The target was a bacterial DUF4160 domain-containing protein.

Target sequence: MPSLLRWRGYRFFFYSADGWEPPHIHVVKDGKEAKIWLNDLNLAINLGYSAKELNEIIRKTREERDIFLEAWHDYFAN

Starting nanobody, numbered sequentially along the chain: QVQLVETGGGLVQPGGSLRLSCTASGFTNNIHEMNWVRQAPGKGLEWLSGILWGFGLTSYADSVKGRFTISRDNAKNTLYLQMNSLQPDDTAVYFCAREGEDSRWPFELEYYYWGQGTQVTVSS

Co-folded model of the target and the binder:
Amino acid sequence: MPSLLRWRGYRFFFYSADGWEPPHIHVVKDGKEAKIWLNDLNLAINLGYSAKELNEIIRKTREERDIFLEAWHDYFAN
Amino acid sequence: QVQLVETGGGLVQPGGSLRLSCTASGFTNNIHEMNWVRQAPGKGLEWLSGILWGFGLTSYADSVKGRFTISRDNAKNTLYLQMNSLQPDDTAVYFCAREGEDSRWPFELEYYYWGQGTQVTVSS
Repeated sequence: MPSLLRWRGYRFFFYSADGWEPPHIHVVKDGKEAKIWLNDLNLAINLGYSAKELNEIIRKTREERDIFLEAWHDYFAN
Repeated sequence: QVQLVETGGGLVQPGGSLRLSCTASGFTNNIHEMNWVRQAPGKGLEWLSGILWGFGLTSYADSVKGRFTISRDNAKNTLYLQMNSLQPDDTAVYFCAREGEDSRWPFELEYYYWGQGTQVTVSS
């Protein structure tokens, strides 16, 4: 599973097995997890993050979205 | 036969600089984070910096931000750490590390591929 970024204790990654899904990013910290669709930045899963933490995560994901999409497509779709 | 080999360590005076190198071989994909990690005498592992191979996205621990710079040379398959303004507290064995291609435990440093390490000593 490619880990793309460590930021403020958050780990941004995607699973090697998820290439059949639309592009997305998983974000974990301290046993909490979020899944965010990269095409529209909509939240798919939230396991334990507060609204403040989610806002911070989505803001950072928006900032790095183009790089995350490039890494996804290079890994899965060529 | 994954291999990571660190070089460039040594003795330096406080305020000095060193550049560490890590050559990598045996990996089969280009989408991965390469990392620098250190272990000071009697301490645990400290993650310092990472770079997303192929894309140049970098990150730094607060303890080294502004003093250390991670970079790579794709043609040489080599990772670098430029360390400036070194202080005695930077004395450690420095490792390059790469996460496994498909690990169930991607966030535990013990599951990474590791080099043998290179000693950096900052002393007057």

All structures and effects on binding described here were computed, not measured.

The first round tried L52K in the binder's CDR2, where Leu52 rested against target Leu4. Following this edit, the target was predicted to be bound worse than by the parent, here the starting design. The variant could not be placed reliably, but a charged side chain probably suited this hydrophobic contact poorly.

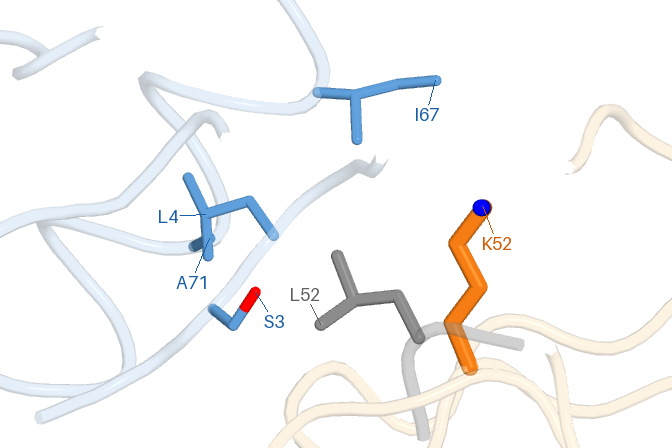
L52K near target Ser3, Leu4, Ile67 and Ala71, with the old side chain gray, the new one orange and target residues blue. These views use one predicted model apiece and draw its polar contacts as dashes; only those that persist from model to model count as bonds in the text.

The binder was next altered by L57Y, at a CDR2 leucine lying against target Leu5, Glu64 and Ile67. Its modelled grip loosened, and Leu57 stayed. No dependable structure emerged; the larger, more rigid ring may not have fitted the leucine's space.

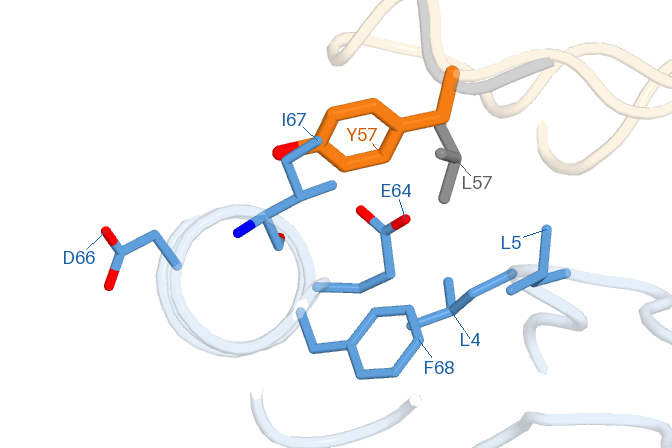
L57Y laid onto the parent's pose, with target Leu4, Leu5, Glu64, Ile67 and Phe68.

In CDR3, E101V replaced a glutamate whose backbone hydrogen-bonded to that of target Met1. Predicted affinity went down, and the edit was dropped. The variant's position was uncertain, and a backbone bond alone did not explain why the side chain mattered.

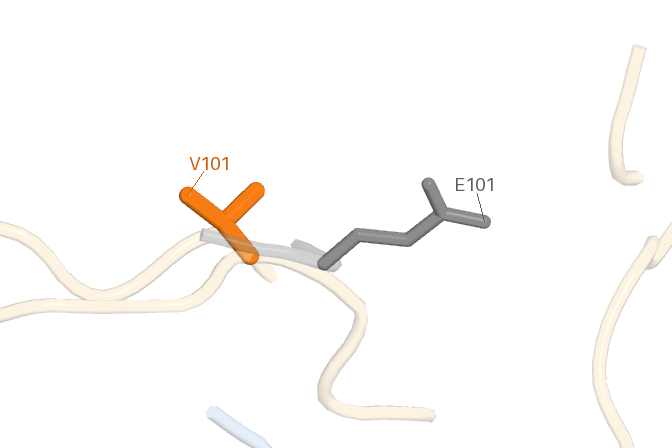
E101V, with no target residue close enough to be drawn.

S103W enlarged a CDR3 serine that only grazed target Met1. It seemed to diminish computed affinity, so Ser103 remained. The complex was poorly defined, perhaps because the loop had no room for an indole ring.

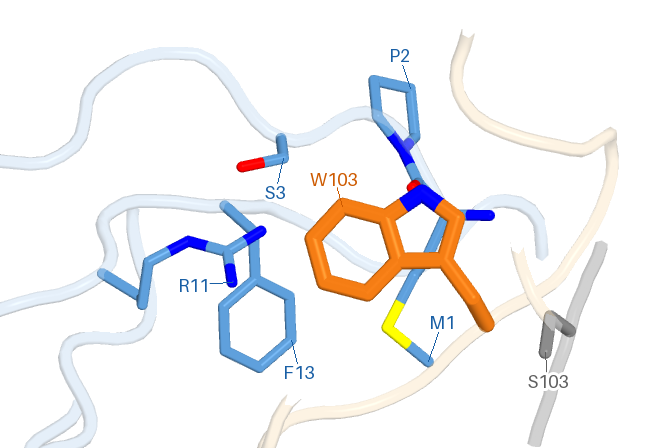
S103W laid onto the parent's pose, with target Met1, Pro2, Ser3, Arg11 and Phe13.

F107Y added a hydroxyl to a CDR3 ring that contacted target Arg11, Phe13 and Val28. The target was predicted to be bound about as well as by the parent, which was retained. Tyr107 kept Val28 and hydrogen-bonded to target Glu33 but left Arg11 and Phe13, while binder Pro106 lost target Met1. The new bond may have roughly offset the lost packing.

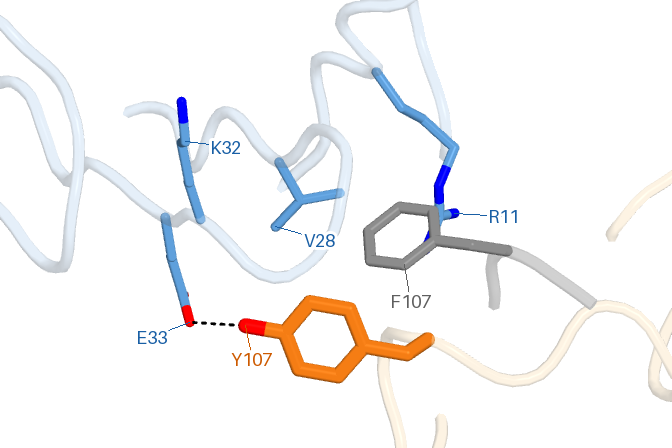
F107Y, with the parent laid onto the new pose, beside target Arg11, Val28, Lys32 and Glu33.

I31V shortened a CDR1 side chain that sat against Ala71, Asp74 and Tyr75 on a target helix. The binder's predicted grip tightened, and this variant became the parent. Val31 held all those contacts and added target Pro2, suggesting that the smaller branched residue fitted more snugly between the helix and the target's N-terminus.

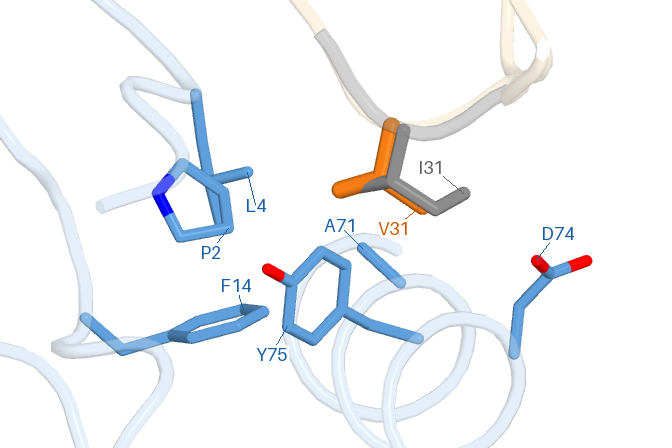
I31V among target Pro2, Ala71, Asp74 and Tyr75.

V31Y then put an aromatic ring where the valine met target Pro2, Ala71, Asp74 and Tyr75. Predicted affinity fell steeply, and Val31 stayed. No clear binding arrangement was found, and tyrosine was probably too large for the site.

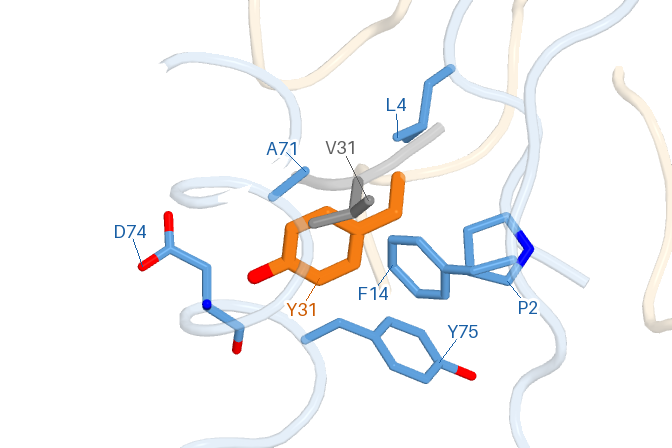
V31Y among target Pro2, Ala71, Asp74 and Tyr75.

T58M changed a CDR2 threonine that brushed target Leu5. It seemed to diminish modelled affinity greatly and was discarded. The variant had no trustworthy placement, and the threonine's faint contact did not account for so large a loss.

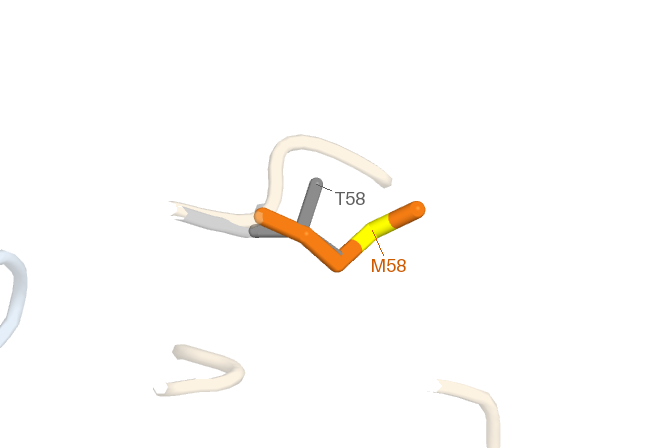
T58M laid onto the parent's pose, with no target residue near enough to show.

W105S removed a bulky CDR3 side chain that made only glancing contact with target Met1 and Tyr15. Following the edit, the target was expected to be bound better, and Ser105 was carried forward. The serine just skimmed Met1, while binder Phe55 regained a contact with target Ile67 seen in the starting design. Shedding a little-used ring may have let the binder seat itself better.

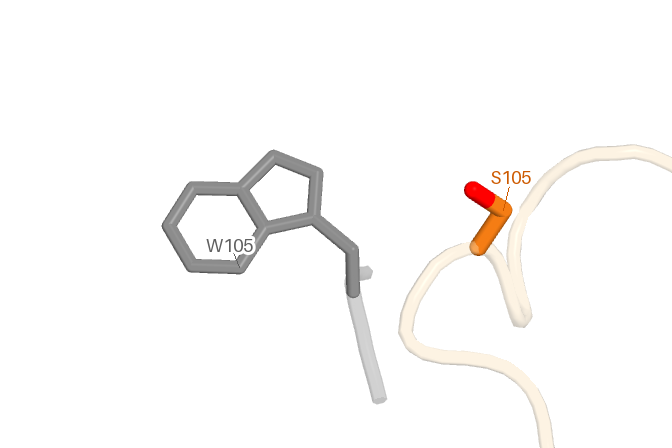
W105S, with the parent laid onto the new pose and no target residue within drawing range.

The binder was then altered by F55H, at a CDR2 ring lying along target Ile67, Glu70, Ala71 and Asp74. Its computed grip loosened, so Phe55 was kept. His55 hydrogen-bonded to Asp74 but lost Ile67. Elsewhere, binder Glu33 gained hydrogen bonds to target Ser3, binder Glu99 formed a salt bridge with target Arg11, and binder Ser59 came away from target Arg6. The added polar contacts apparently could not replace phenylalanine's hydrophobic cover of the helix.

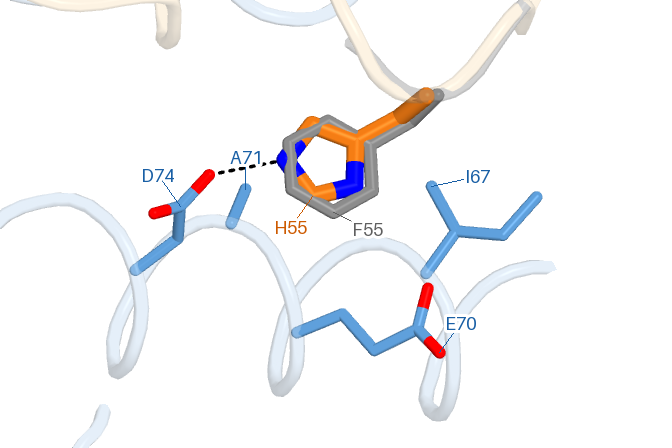
F55H beside target Ile67, Glu70, Ala71 and Asp74.

F55H/F107Y changed both that helix-facing ring and the one against target Arg11, Phe13 and Val28. Predicted affinity went down, and neither edit was adopted. His55 again traded Ile67 for a bond to Asp74, with much the same shifts elsewhere, and Tyr107 retained only Val28. Given the single-edit rounds, the histidine was the likelier cause.

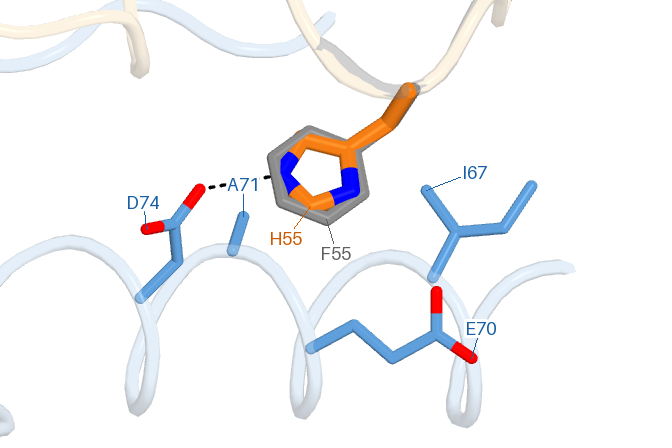
F55H in the double variant, beside target Ile67, Glu70, Ala71 and Asp74.

E101D shortened a CDR3 glutamate that had no lasting target contact in this parent. It seemed to leave predicted affinity intact, and the parent stood. Asp101 made no stable contact either. Together with the valine result, this hinted that the loop preferred an acidic or polar residue here.

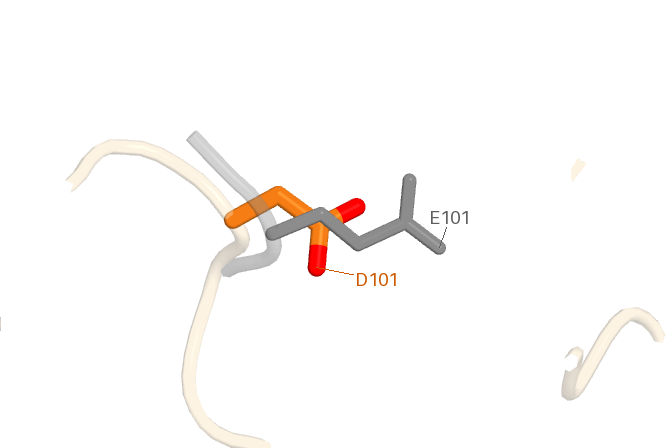
E101D, with no target residue close enough to be drawn.

R104P/F107Y edited two CDR3 residues: Arg104, which lightly touched target Met1, and Phe107, against target Arg11, Phe13 and Val28. The target was predicted to be bound about as well as before, and the pair was not carried forward. Pro104 had no persistent contact, and Tyr107 lay against target Val28 and Gly31. Binder Glu33, Leu57 and Glu99 gained interactions with target Ser3, Glu64 and Arg11, respectively, while binder Ser59 lost its packing against target Arg6. Gains and losses presumably balanced.

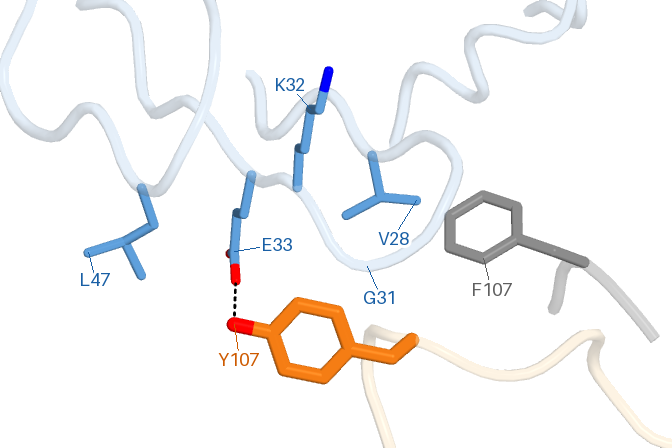
F107Y from R104P/F107Y, with the parent laid onto the new pose, near target Val28, Gly31, Lys32, Glu33 and Leu47.

V31I restored the original isoleucine where valine contacted target Pro2, Ala71, Asp74 and Tyr75. The modelled grip loosened, and valine was retained. Ile31 lost Pro2 and binder Phe107 lost target Arg11, although binder Glu99 gained a hydrogen bond to target Ser3 and salt bridges to Arg6 and Arg11. Close fit at position 31 appeared to matter more than those polar links.

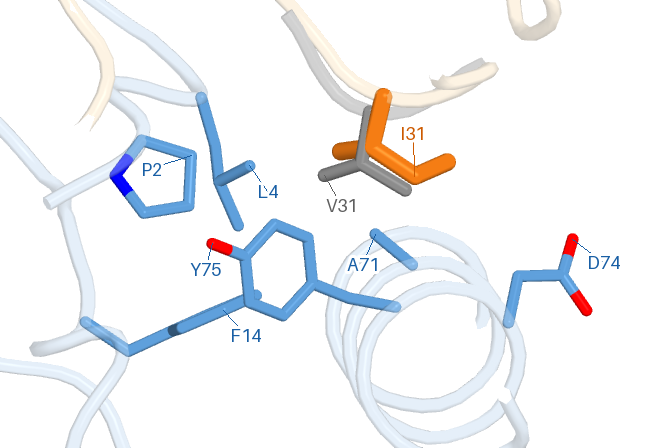
V31I among target Pro2, Ala71, Asp74 and Tyr75.

T58K placed a positive charge at the CDR2 threonine that was in marginal contact with target Leu5. Predicted affinity went up, making this the new parent. Lys58 also only brushed Leu5, so the contacts did not explain the gain. Since the similarly long methionine had fared badly in an earlier parent, charge or compatibility with solvent may have mattered.

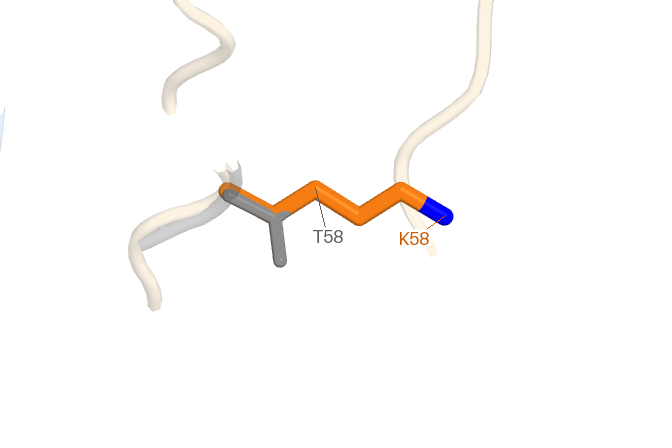
T58K, with no target residue near enough to show.

N29M replaced a CDR1 asparagine that just reached target Tyr75. It seemed to diminish computed affinity sharply, and Asn29 stayed. The complex could not be modelled with confidence. The asparagine may have helped shape the loop carrying Val31, though its target contact offered no explanation.

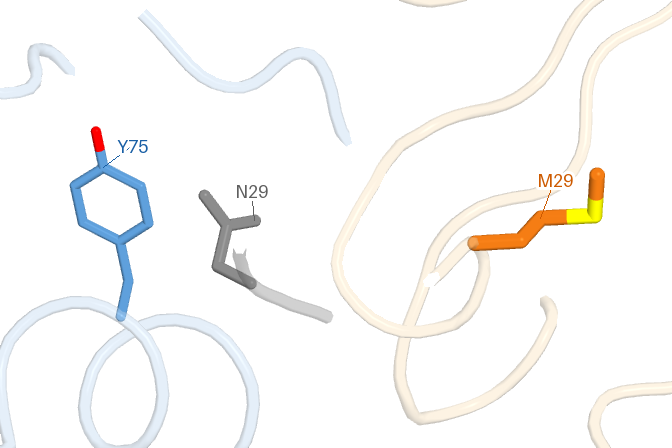
N29M laid onto the parent's pose, beside target Tyr75.

E33M/F107Y replaced the binder's CDR1 Glu33, which touched target Ser3 and formed a salt bridge with Arg6, and its Phe107, then against target Met1, Arg11, Phe13 and Val28. Following these edits, the target was predicted to be bound better than by the parent, and both were kept. Met33 lay along target Ser3, Leu4, Leu5 and Arg6, and Tyr107 met target Val28 and Gly31. Binder Glu99 gained a hydrogen bond to target Ser3, binder Leu109 reached target Arg11, and binder Tyr111 replaced Tyr112 in bonding to target Arg6, while binder Pro106 left target Met1. Methionine's broad contact with the strand plausibly outweighed the salt bridge. However, although F107Y had been neutral earlier, E33M was never tried alone, so the gain belonged to the pair.

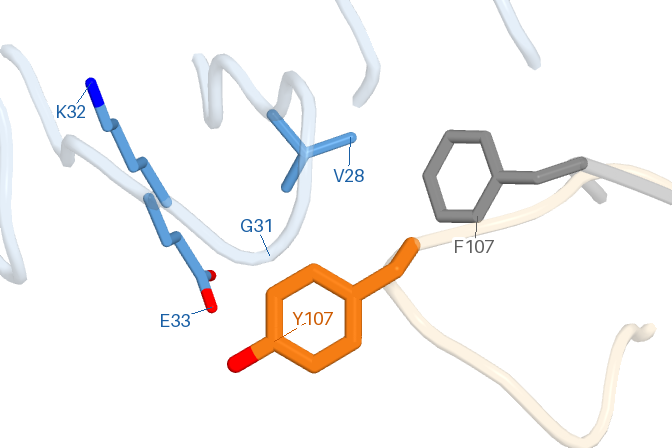
F107Y from E33M/F107Y, with the parent laid onto the new pose, near target Val28, Gly31, Lys32 and Glu33.

The best design carried I31V/E33M/T58K/W105S/F107Y. It was predicted to bind far better than the starting nanobody, with a confidently modelled interface.

Final sequence: QVQLVETGGGLVQPGGSLRLSCTASGFTNNVHMMNWVRQAPGKGLEWLSGILWGFGLKSYADSVKGRFTISRDNAKNTLYLQMNSLQPDDTAVYFCAREGEDSRSPYELEYYYWGQGTQVTVSS

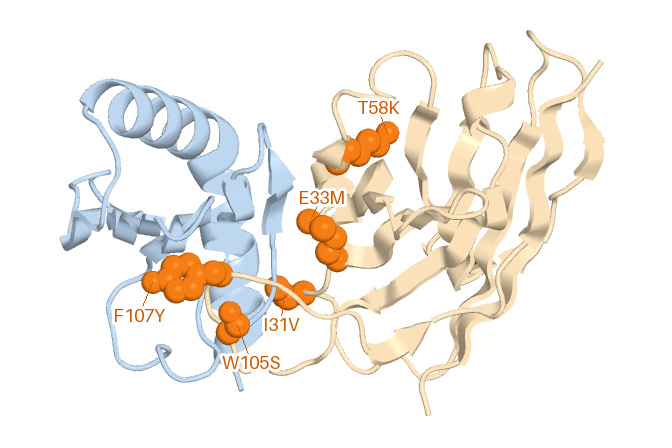
The final complex, with the target pale blue, the binder pale orange and side chains that differ from the start as orange spheres.

Overall, the predictions favored closely fitted nonpolar side chains against the target's N-terminal strand and its helix from Glu64 to Tyr75. On the binder, this meant a small branched valine at 31, leucines at 52 and 57, and phenylalanine at 55. Methionine at 33 was favored together with tyrosine at 107, a position that accepted either aromatic residue tried. Around this core, binder Trp47, Ser59 and Tyr111 engaged target Arg6, binder Pro106 and Leu109 met target Arg11, and binder Glu99 bonded to target Ser3, though none of these positions was edited.

At the binder's margins, the predictions favored polar residues: Asn29, Lys58, an acid at 101, and serines at 103 and 105. They disfavored extra bulk at 31 or 57, lysine at 52, histidine at 55, and hydrophobic replacements at lightly contacting positions. Added hydrogen bonds and salt bridges did not reliably improve predicted binding when they came at the cost of nonpolar fit.